# Reading a Nanobody Interface Around an Exposed Tryptophan

The residue to notice first on this target is a tryptophan near the end of a helix: a broad, mostly nonpolar side chain beside a strand whose backbone can pair with a binder. The target is a bacterial BON domain-containing protein, and the binder is a nanobody, a single antibody domain with three variable loops (CDR1 to CDR3).

Target sequence: MDLLRSGTLAALLMVLPGAAGCQSLFSKARIESPEEAAISKSVKARLAAEKTVNLTSVEVETNSGTVYLSGVVTSLAARERALKLAWEVKGVQTVVNHLEVEK

Starting nanobody sequence: QVKLQESGGGLVQPGESLTLSCAVSVRDFSLYTMGWYRQAPGKQREMVASITSGGITDYLDSVKGRFTVSRDNTKNTVKLQMNSLKPEDTAIYYCNAQLSEGNVLTQYWGQGTQVTVSS

Here is the predicted structure of the unmutated complex.
């Protein structure tokens, strides 16, 4: 089993940009690879093109095949729409939903 | 690692039947929503059939009454029975597995199996 499924794995580091001897191991913003950036751009483009709900406030970050969606949307329908659009992008294996619904 | 392997595709004549099978190597298979998608040349991939962990099925309107999805949680397989096949059913058929755990939604795809219905 996997003690690490709790979802708060902030102490786990994936891939860090850096040179040998770098002192900053865990603190700074991760740089998306060209492939990850292409996925993020595609997701953002789909969200921006959506006409039925406003999804422009959604933040997108991609790590490998995992897309993280965060920010505030105005309805449950908007949240569901954002998740569906992200899943449709080629290369997306996992979507992590950090979207909050404004009340 | 999750692996999906489709089988049962082939060339058939209109009106004939095929059964597609998908073997899924995963722990806790019974928690997944399983689905069949298809993609014809030059078209977007579309959902054909799905079956939830609780056994609830859903179908593309054009295949209702002709296609039946089922699952066997003891063998980790999902099947698509395709009856009364038509030329417009020609496509690559993909098995799909989806899991929602809290706020994390994950999906996996098979490599696809070709179904061709000649005219």
């Amino acid at each position: 089993m996997d003690l690490l499924r709790s979802g708060t794995l902030a102490a786990l580091l994936m891939v860090l940009p850096g040179a040998a001897g770098c002192q900053s191991l865990f603190s700074k913003a991760r740089i998306e690879s060209p492939e990850e950036a292409a996925i993020s751009k595609s997701v953002k483009a789909r969200l921006a093109a959506e006409k039925t709900v406003n999804l422009t406030s959604v933040e997108v970050e991609t790590n490998s095949g995992t897309v993280y969606l965060s920010g505030v949307v105005t309805s449950l329908a908007a949240r569901e729409r954002a998740l569906k659009l992200a899943w449709e992008v080629k290369g997306v294996q996992t979507v992590v939903n950090h979207l909050e619904v404004e009340k | 690692q999750v692996k999906l392997q489709e089988s049962g595709g082939g060339l058939v004549q209109p009106g004939e039947s095929l059964t597609l099978s998908c073997a899924v190597s995963v722990r806790d298979f019974s928690l997944y929503t399983m689905g069949w998608y298809r993609q014809a040349p030059g078209k977007q991939r579309e959902m054909v059939a799905s079956i939830t962990s609780g056994g609830i099925t859903d179908y593309l309107d054009s295949v209702k009454g002709r296609f039946t999805v089922s699952r066997d949680n003891t063998k980790n397989t999902v099947k698509l029975q395709m009856n009364s096949l038509k030329p417009e059913d020609t496509a690559i058929y993909y098995c799909n597995a989806q899991l929602s755990e809290g706020n994390v939604l994950t999906q996996y795809w098979g490599q696809g199996t070709q179904v061709t219905v000649s005219s």

Numbering runs sequentially along each chain. Nothing here has been made or tested in a laboratory: the structures and the binding effects alike are computed.

The tryptophan is target Trp87. In the starting model, CDR3 does the work. Binder Gln98 and Leu105 lie against Trp87, Asn103 hydrogen-bonds with target Asn97, and Gln107 reaches Trp87 and Gln93. Leu105, Asn103 and Gln107 also pair backbone to backbone with target Val95, Asn97 and Gln93. This design is the first template; each mutant is compared with the template of the moment.

## Glu101→Pro/Leu105→Phe/Gln107→Ala/Tyr108→Arg

All four swaps fall in CDR3. Leu105 covers Trp87 and pairs with Val95. The Gln107 side chain hydrogen-bonds to the backbone of Trp87 and touches Gln93. Tyr108 only grazes Gln93, and Glu101 has no lasting contact.

Given these four swaps, the mutant is expected to fall short of the template in binding the target. Its placement is too uncertain to read new contacts. Alanine cannot replace glutamine's side-chain hydrogen bond, which may contribute, but the four effects cannot be separated. The template stays.

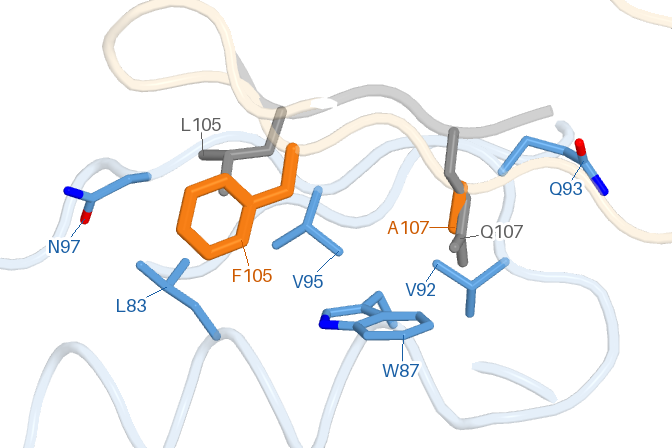
Close-up of Leu105→Phe and Gln107→Ala, with the old side chains gray, the new ones orange and target residues including Trp87, Gln93 and Val95 blue. Each close-up shows one of several predicted models, with close polar atoms joined by dashes; a bond that most other predictions lack is treated as absent in the text.

## Gln98→Tyr/Leu105→Phe/Thr106→Arg/Tyr108→Phe

Gln98 and Leu105 both rest on Trp87. Thr106 lightly touches Trp87, Gln93 and Thr94, and Tyr108 brushes Gln93. This mutant puts aromatic rings at three positions and a positive charge at the fourth.

Flag on this combination: possible affinity loss, by prediction. The model does not settle on a reliable pose. Crowding by larger side chains is one possible reason, though no single swap can be blamed. The template is unchanged.

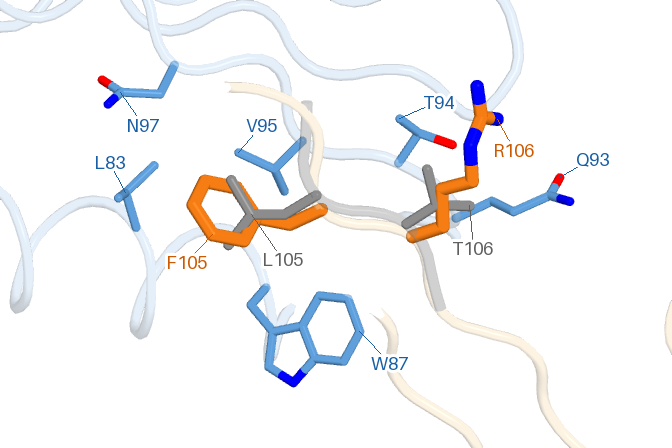
Close-up of Leu105→Phe and Thr106→Arg, with target residues including Trp87, Thr94 and Val95.

## Leu105→Pro

This single swap tests the CDR3 leucine that covers Trp87 and pairs through its backbone with Val95.

Assuming the binder acquires Leu105→Pro, the complex is predicted to be less stable. No trustworthy arrangement emerges for Pro105. Proline lacks a backbone N–H and is rigid, so it probably disturbs the pairing along this stretch. Leu105 remains.

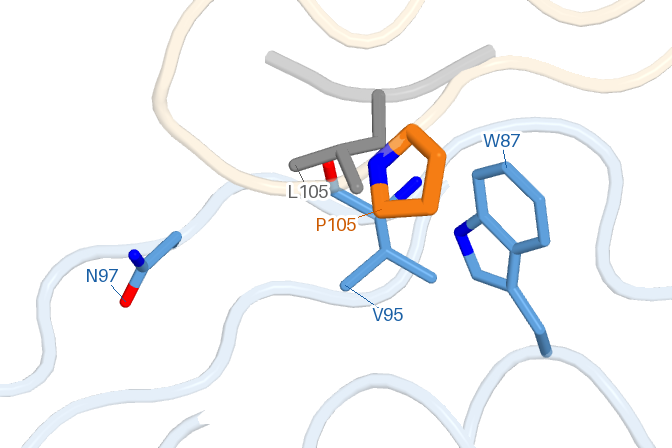
Close-up of Leu105→Pro, the mutant laid onto the earlier design's pose, with target Trp87, Val95 and Asn97.

## Gln98→Glu

Gln98, early in CDR3, lies against Trp87. Glutamate is nearly the same size but carries a negative charge.

Here's the takeaway for Gln98→Glu: predicted binding deteriorates. The position of Glu98 cannot be read with confidence. Since size hardly changes, the likely culprit is the charge, which is poorly suited to a largely nonpolar ring. Gln98 stays.

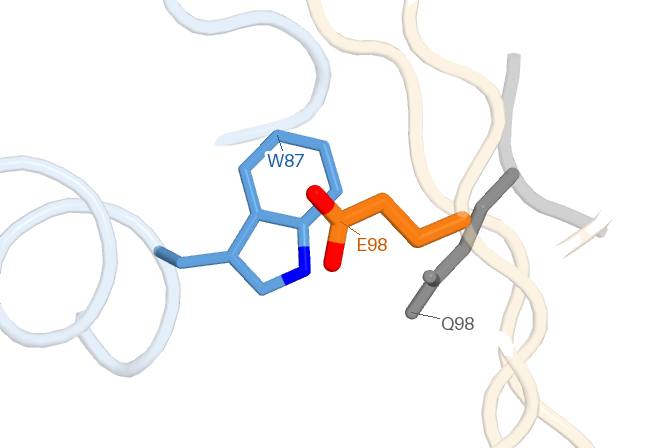
Close-up of Gln98→Glu beside target Trp87.

## Gln107→Met

Gln107, late in CDR3, makes a side-chain hydrogen bond to the backbone of Trp87, touches Trp87 and Gln93, and pairs with Gln93 through its backbone. Methionine is similar in length but nonpolar.

Given Gln107→Met, the mutant is expected to fall short of the template in binding the target. Methionine cannot rebuild that side-chain hydrogen bond, but with no dependable pose, whether this explains the loss stays open. Gln107 is kept.

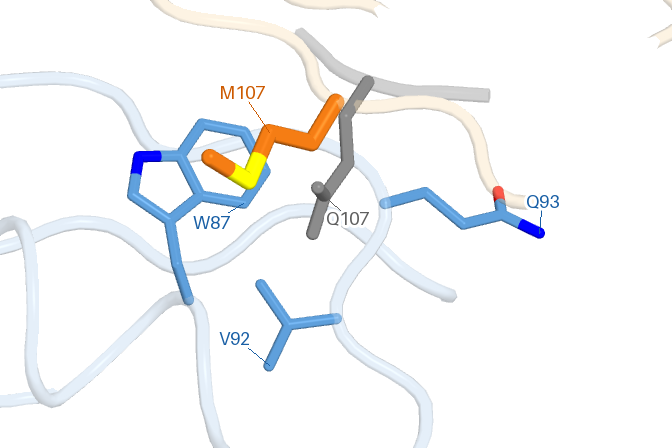
Close-up of Gln107→Met, with target Trp87, Val92 and Gln93.

## Arg27→Ser/Leu105→Ile/Thr106→Ser/Tyr108→Asp

Arg27, in CDR1, has no steady contact with the target. In CDR3, Leu105 covers Trp87 and pairs with Val95, while Thr106 and Tyr108 make only light contacts.

Flag on this set: possible affinity loss, as modelled. The new contacts cannot be assigned reliably. Leucine to isoleucine is a mild change and tyrosine to aspartate a drastic one, but the set does not show which matters. The template carries on unaltered.

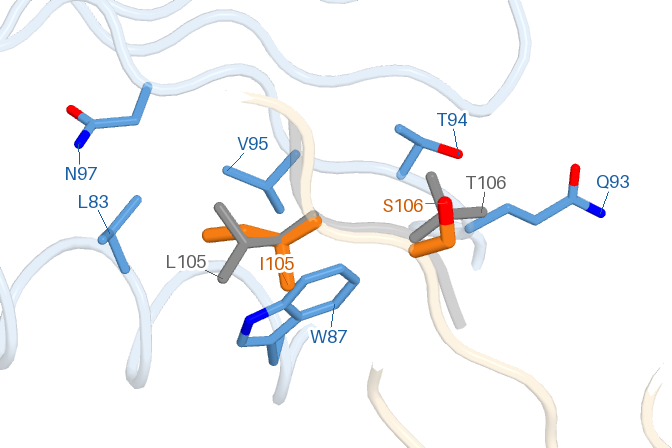
Close-up of Leu105→Ile and Thr106→Ser, with target residues including Leu83, Trp87 and Thr94.

## Leu105→Glu

Leu105 returns alone, this time exchanged for a charged side chain where a nonpolar one meets Trp87.

Assuming the binder acquires Leu105→Glu, the complex is predicted to be less stable. Glu105 has no well-defined placement. A negative charge probably fits poorly against this nonpolar surface. Leu105 holds its place.

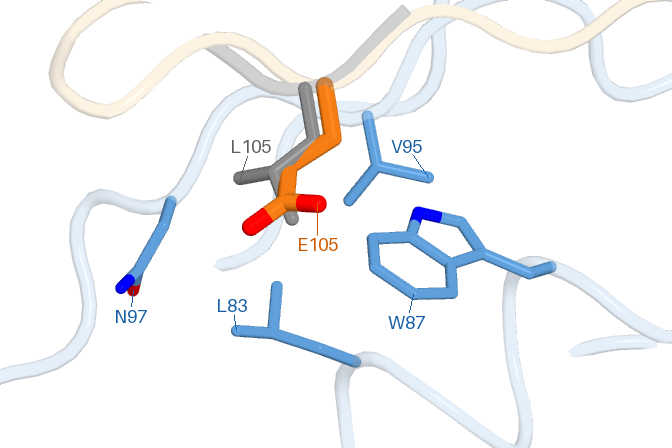
Close-up of Leu105→Glu, with target Leu83, Trp87, Val95 and Asn97.

## Tyr108→Arg

Tyr108 sits at the end of the CDR3 contact region, where it just reaches Gln93. The swap trades an aromatic ring for a long, positively charged chain.

Here's the takeaway for Tyr108→Arg: predicted binding deteriorates. The mutant's pose is unreliable, and so slight an original contact does not explain the loss. Tyr108 stays.

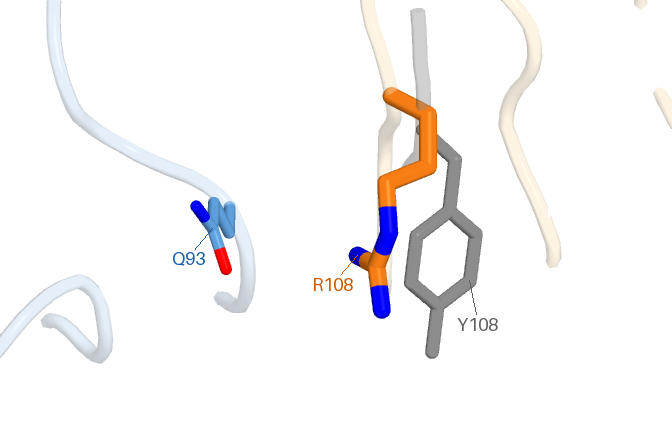
Close-up of Tyr108→Arg near target Gln93.

## Arg27→Trp

Arg27 lies in CDR1, away from the main contacts, and touches nothing steadily. Tryptophan is larger and uncharged.

Given Arg27→Trp, the mutant is expected to equal the template in binding the target. The pose shifts, yet Trp27 still finds no lasting contact, which fits a neutral result. The swap is not carried forward.

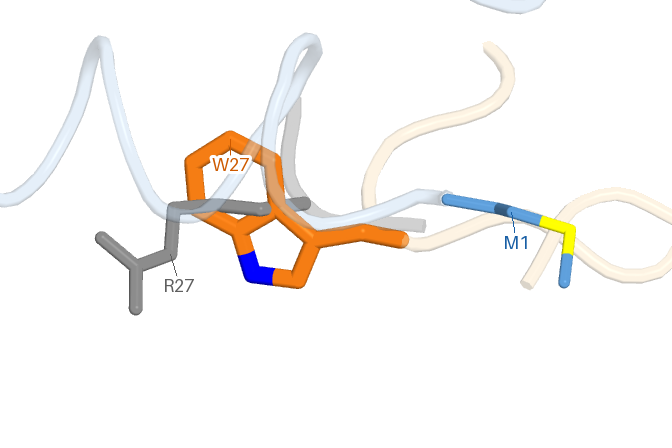
Close-up of Arg27→Trp, with target Met1.

## Gln98→Met

Gln98 again, resting on Trp87. Methionine keeps a similar length while removing the polar amide.

Flag on Gln98→Met: possible affinity gain, by prediction. Met98 still lies on Trp87, so the contact is kept but its character changes; a nonpolar chain likely suits the ring better. The template now carries Met98.

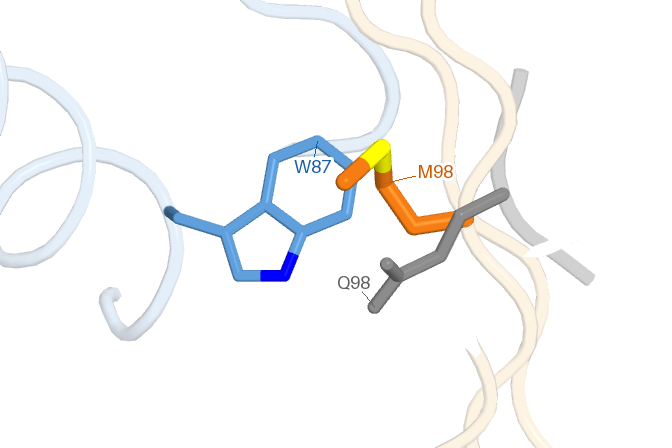
Close-up of Gln98→Met against target Trp87.

## Met34→Leu/Thr52→Asn/Met98→Gln/Glu101→Arg

Met98 touches Trp87. The other three, Met34 in CDR1, Thr52 in CDR2 and Glu101 in CDR3, have no steady target contact. The mutant restores glutamine at 98.

Assuming the binder acquires these swaps, the complex is predicted to be less stable. Gln98 still covers Trp87, and the other new residues still touch nothing steadily. Renewed polarity at 98 may contribute, but its companions prevent a firm assignment. Met98 remains in the template.

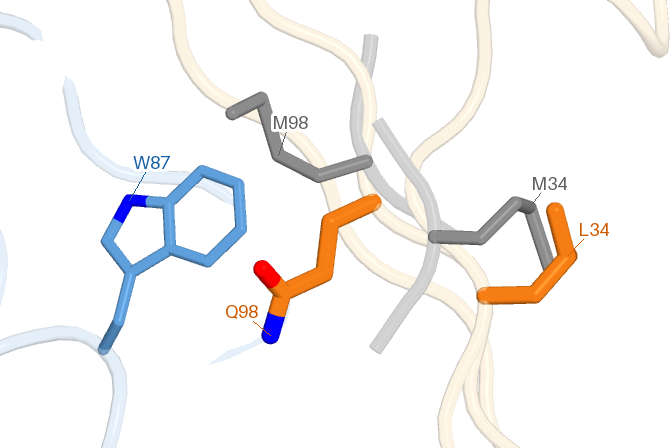
Close-up of Met98→Gln and Met34→Leu, with target Trp87.

## Met98→Asp/Asn103→Thr/Leu105→Ser/Gln107→Ala

This mutant alters four CDR3 contact residues at once. Met98 and Leu105 cover Trp87, and Leu105 also pairs with Val95. Asn103 hydrogen-bonds with Asn97 through side chain and backbone. In this template, the Gln107 side chain bonds to Trp87 and to the backbone of Val92, while its backbone pairs with Gln93.

Here's the takeaway for the set: predicted binding deteriorates greatly. No reliable pose remains. Losing nonpolar surface at 98 and 105 probably hurts, though the shares are unknown. The template stays.

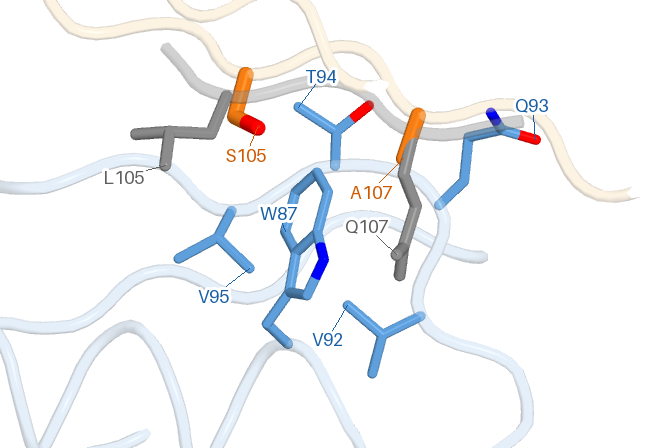
Close-up of Gln107→Ala and Leu105→Ser, the mutant laid onto the earlier design's pose, with target residues including Trp87, Gln93 and Val95.

## Gln107→Val

Gln107 has the same extensive contacts just described. Valine is shorter and nonpolar, so it must give up the side-chain hydrogen bonds.

Given Gln107→Val, the mutant is expected to surpass the template in binding the target. Val107 still touches Trp87 and Gln93 and keeps the backbone pairing with Gln93. A compact nonpolar side chain may suit this spot better than a longer polar one. The template now holds Met98 and Val107.

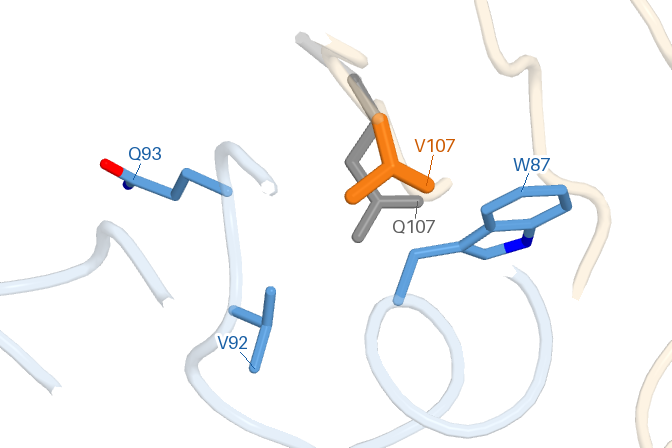
Close-up of Gln107→Val, with target Trp87, Val92 and Gln93.

## Val107→Leu

Val107 touches Trp87 and Gln93 and pairs with Gln93. Leucine is also nonpolar, but larger.

Flag on Val107→Leu: possible affinity loss, and a large one in the prediction. Leu107 keeps the same listed contacts, but neighboring binder Leu105 loses its contact with target Leu83. The added bulk may disturb the local fit. Val107 is retained.

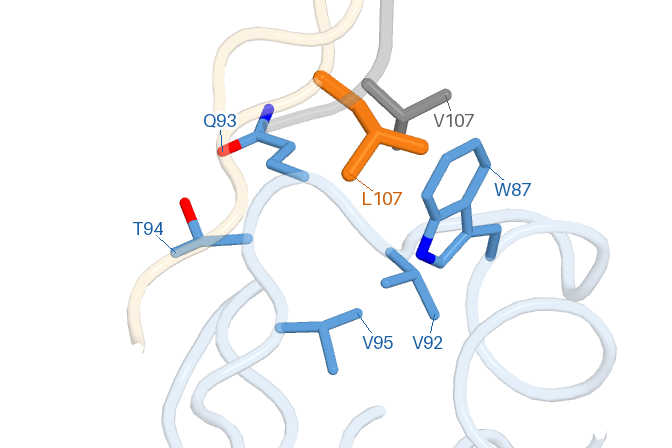
Close-up of Val107→Leu, with target residues including Trp87, Gln93 and Val95.

## Val104→Pro

Val104 lies between two CDR3 residues that pair with the target strand. Its own contacts with Thr94, Val95 and Val96 are light.

Assuming the binder acquires Val104→Pro, the complex is predicted to be far less stable. The pose is no longer dependable. Rigid proline may upset the backbone on which Asn103 and Leu105 depend. Val104 stays.

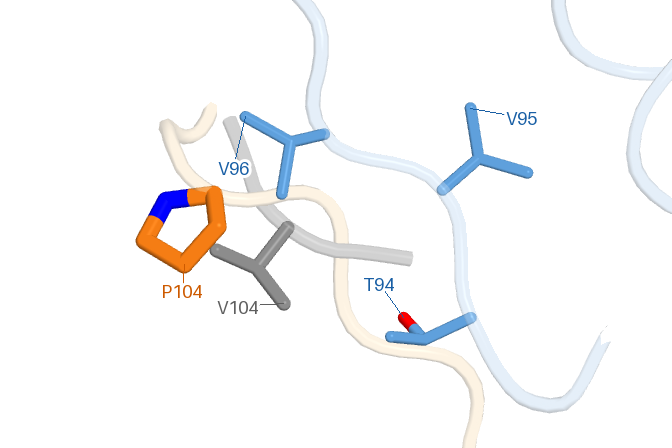
Close-up of Val104→Pro, with target Thr94, Val95 and Val96.

## Asp58→Asn/Met98→Leu/Leu105→Ile/Thr106→Tyr

Asp58, in CDR2, has no steady contact. Met98 lies on Trp87, Leu105 touches Leu83 and Trp87 while pairing with Val95, and Thr106 skims Gln93 and Thr94.

Here's the takeaway for the set: predicted binding improves. Leu98 and Ile105 preserve their predecessors' contacts, while Tyr106 settles more firmly against Thr94. Tyrosine's larger surface may help, but no swap earns separate credit. All four join Val107 in the template.

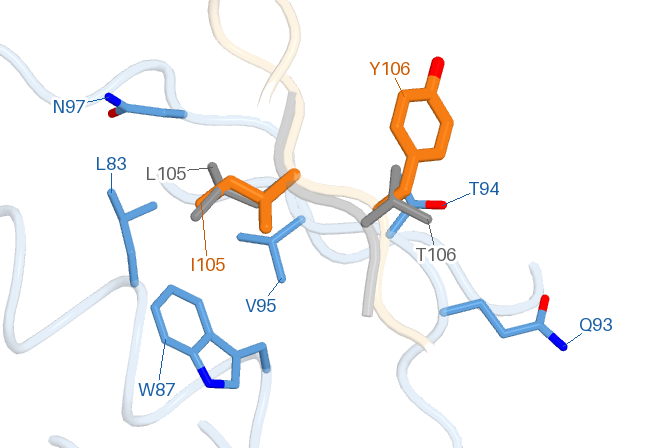
Close-up of Leu105→Ile and Thr106→Tyr, with target residues including Leu83, Trp87 and Thr94.

## Val107→Gln

This swap returns glutamine to the position where Val107 touches Trp87 and Gln93 and pairs with Gln93.

Given Val107→Gln, the mutant is expected to fall far short of the template in binding the target. Gln107 regains side-chain hydrogen bonds to the backbone of Trp87 and Val92, and Val104 now touches Val96. However, binder Tyr37, in the framework, loses its hydrogen bond to Glu88. The recovered bonds apparently do not repay the cost of a longer, polar side chain here. Val107 stays.

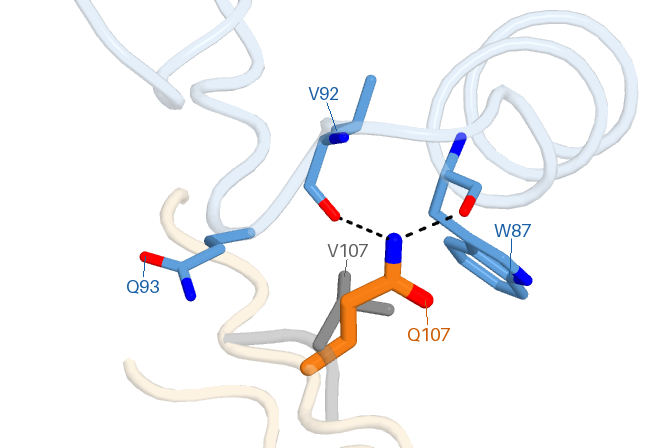
Close-up of Val107→Gln, with target Trp87, Val92 and Gln93.

## Gly54→Ala/Leu98→His/Tyr106→Thr/Val107→Gln

Gly54, in CDR2, touches nothing steadily. Leu98 covers Trp87, Tyr106 rests on Thr94, and Val107 touches Trp87 and Gln93.

Flag on this set: possible affinity loss, again predicted to be large. His98 still meets Trp87, Thr106 only skims Gln93 and Thr94, and Gln107 regains its hydrogen bonds. Glutamine at 107 is already predicted to be costly alone; the other contributions remain unresolved. The template is unchanged.

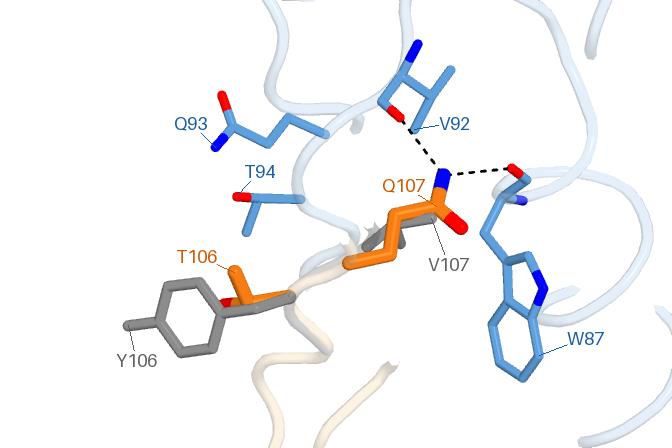
Close-up of Val107→Gln and Tyr106→Thr, with target Trp87, Val92, Gln93 and Thr94.

## The best design and what this target wants

The best design is the template carrying Asn58, Leu98, Ile105, Tyr106 and Val107. It is predicted to bind far better than the starting nanobody, with a confidently modelled interface.

Final nanobody sequence: QVKLQESGGGLVQPGESLTLSCAVSVRDFSLYTMGWYRQAPGKQREMVASITSGGITNYLDSVKGRFTVSRDNTKNTVKLQMNSLKPEDTAIYYCNALLSEGNVIYVYWGQGTQVTVSS

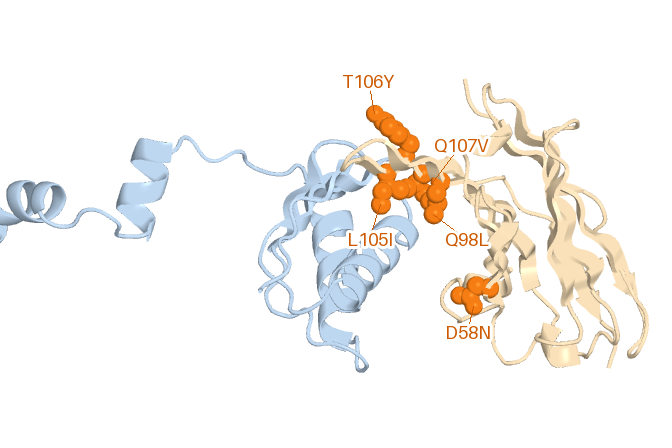
The whole final complex, with the target pale blue, the binder pale orange and the side chains that differ from the start shown as orange spheres.

The predictions favor a nonpolar CDR3 surface over Trp87. At 98, methionine improves on glutamine, and leucine appears in the best design; glutamate is unfavorable, as are the sets containing aspartate or histidine. At 105, leucine or isoleucine can cover Leu83 and Trp87 while pairing with Val95. Proline and glutamate each look harmful there.

Position 107 is the most exacting. Compact valine is favored over glutamine, methionine and leucine, so neither more hydrogen bonds nor more nonpolar bulk guarantees a gain. Tyrosine at 106 is promising against Thr94, but its effect is never isolated.

The backbone matters too. Asn103 meets Asn97 and His98 in the final model and is worth keeping, though it is changed only alongside other residues. Proline at 104 is best avoided. Framework Tyr37 contacts Trp87 and Glu88, a useful link to preserve. Tyr108 is better left alone than changed to arginine, for reasons the contacts do not reveal. Arg27 tolerates tryptophan without a predicted benefit.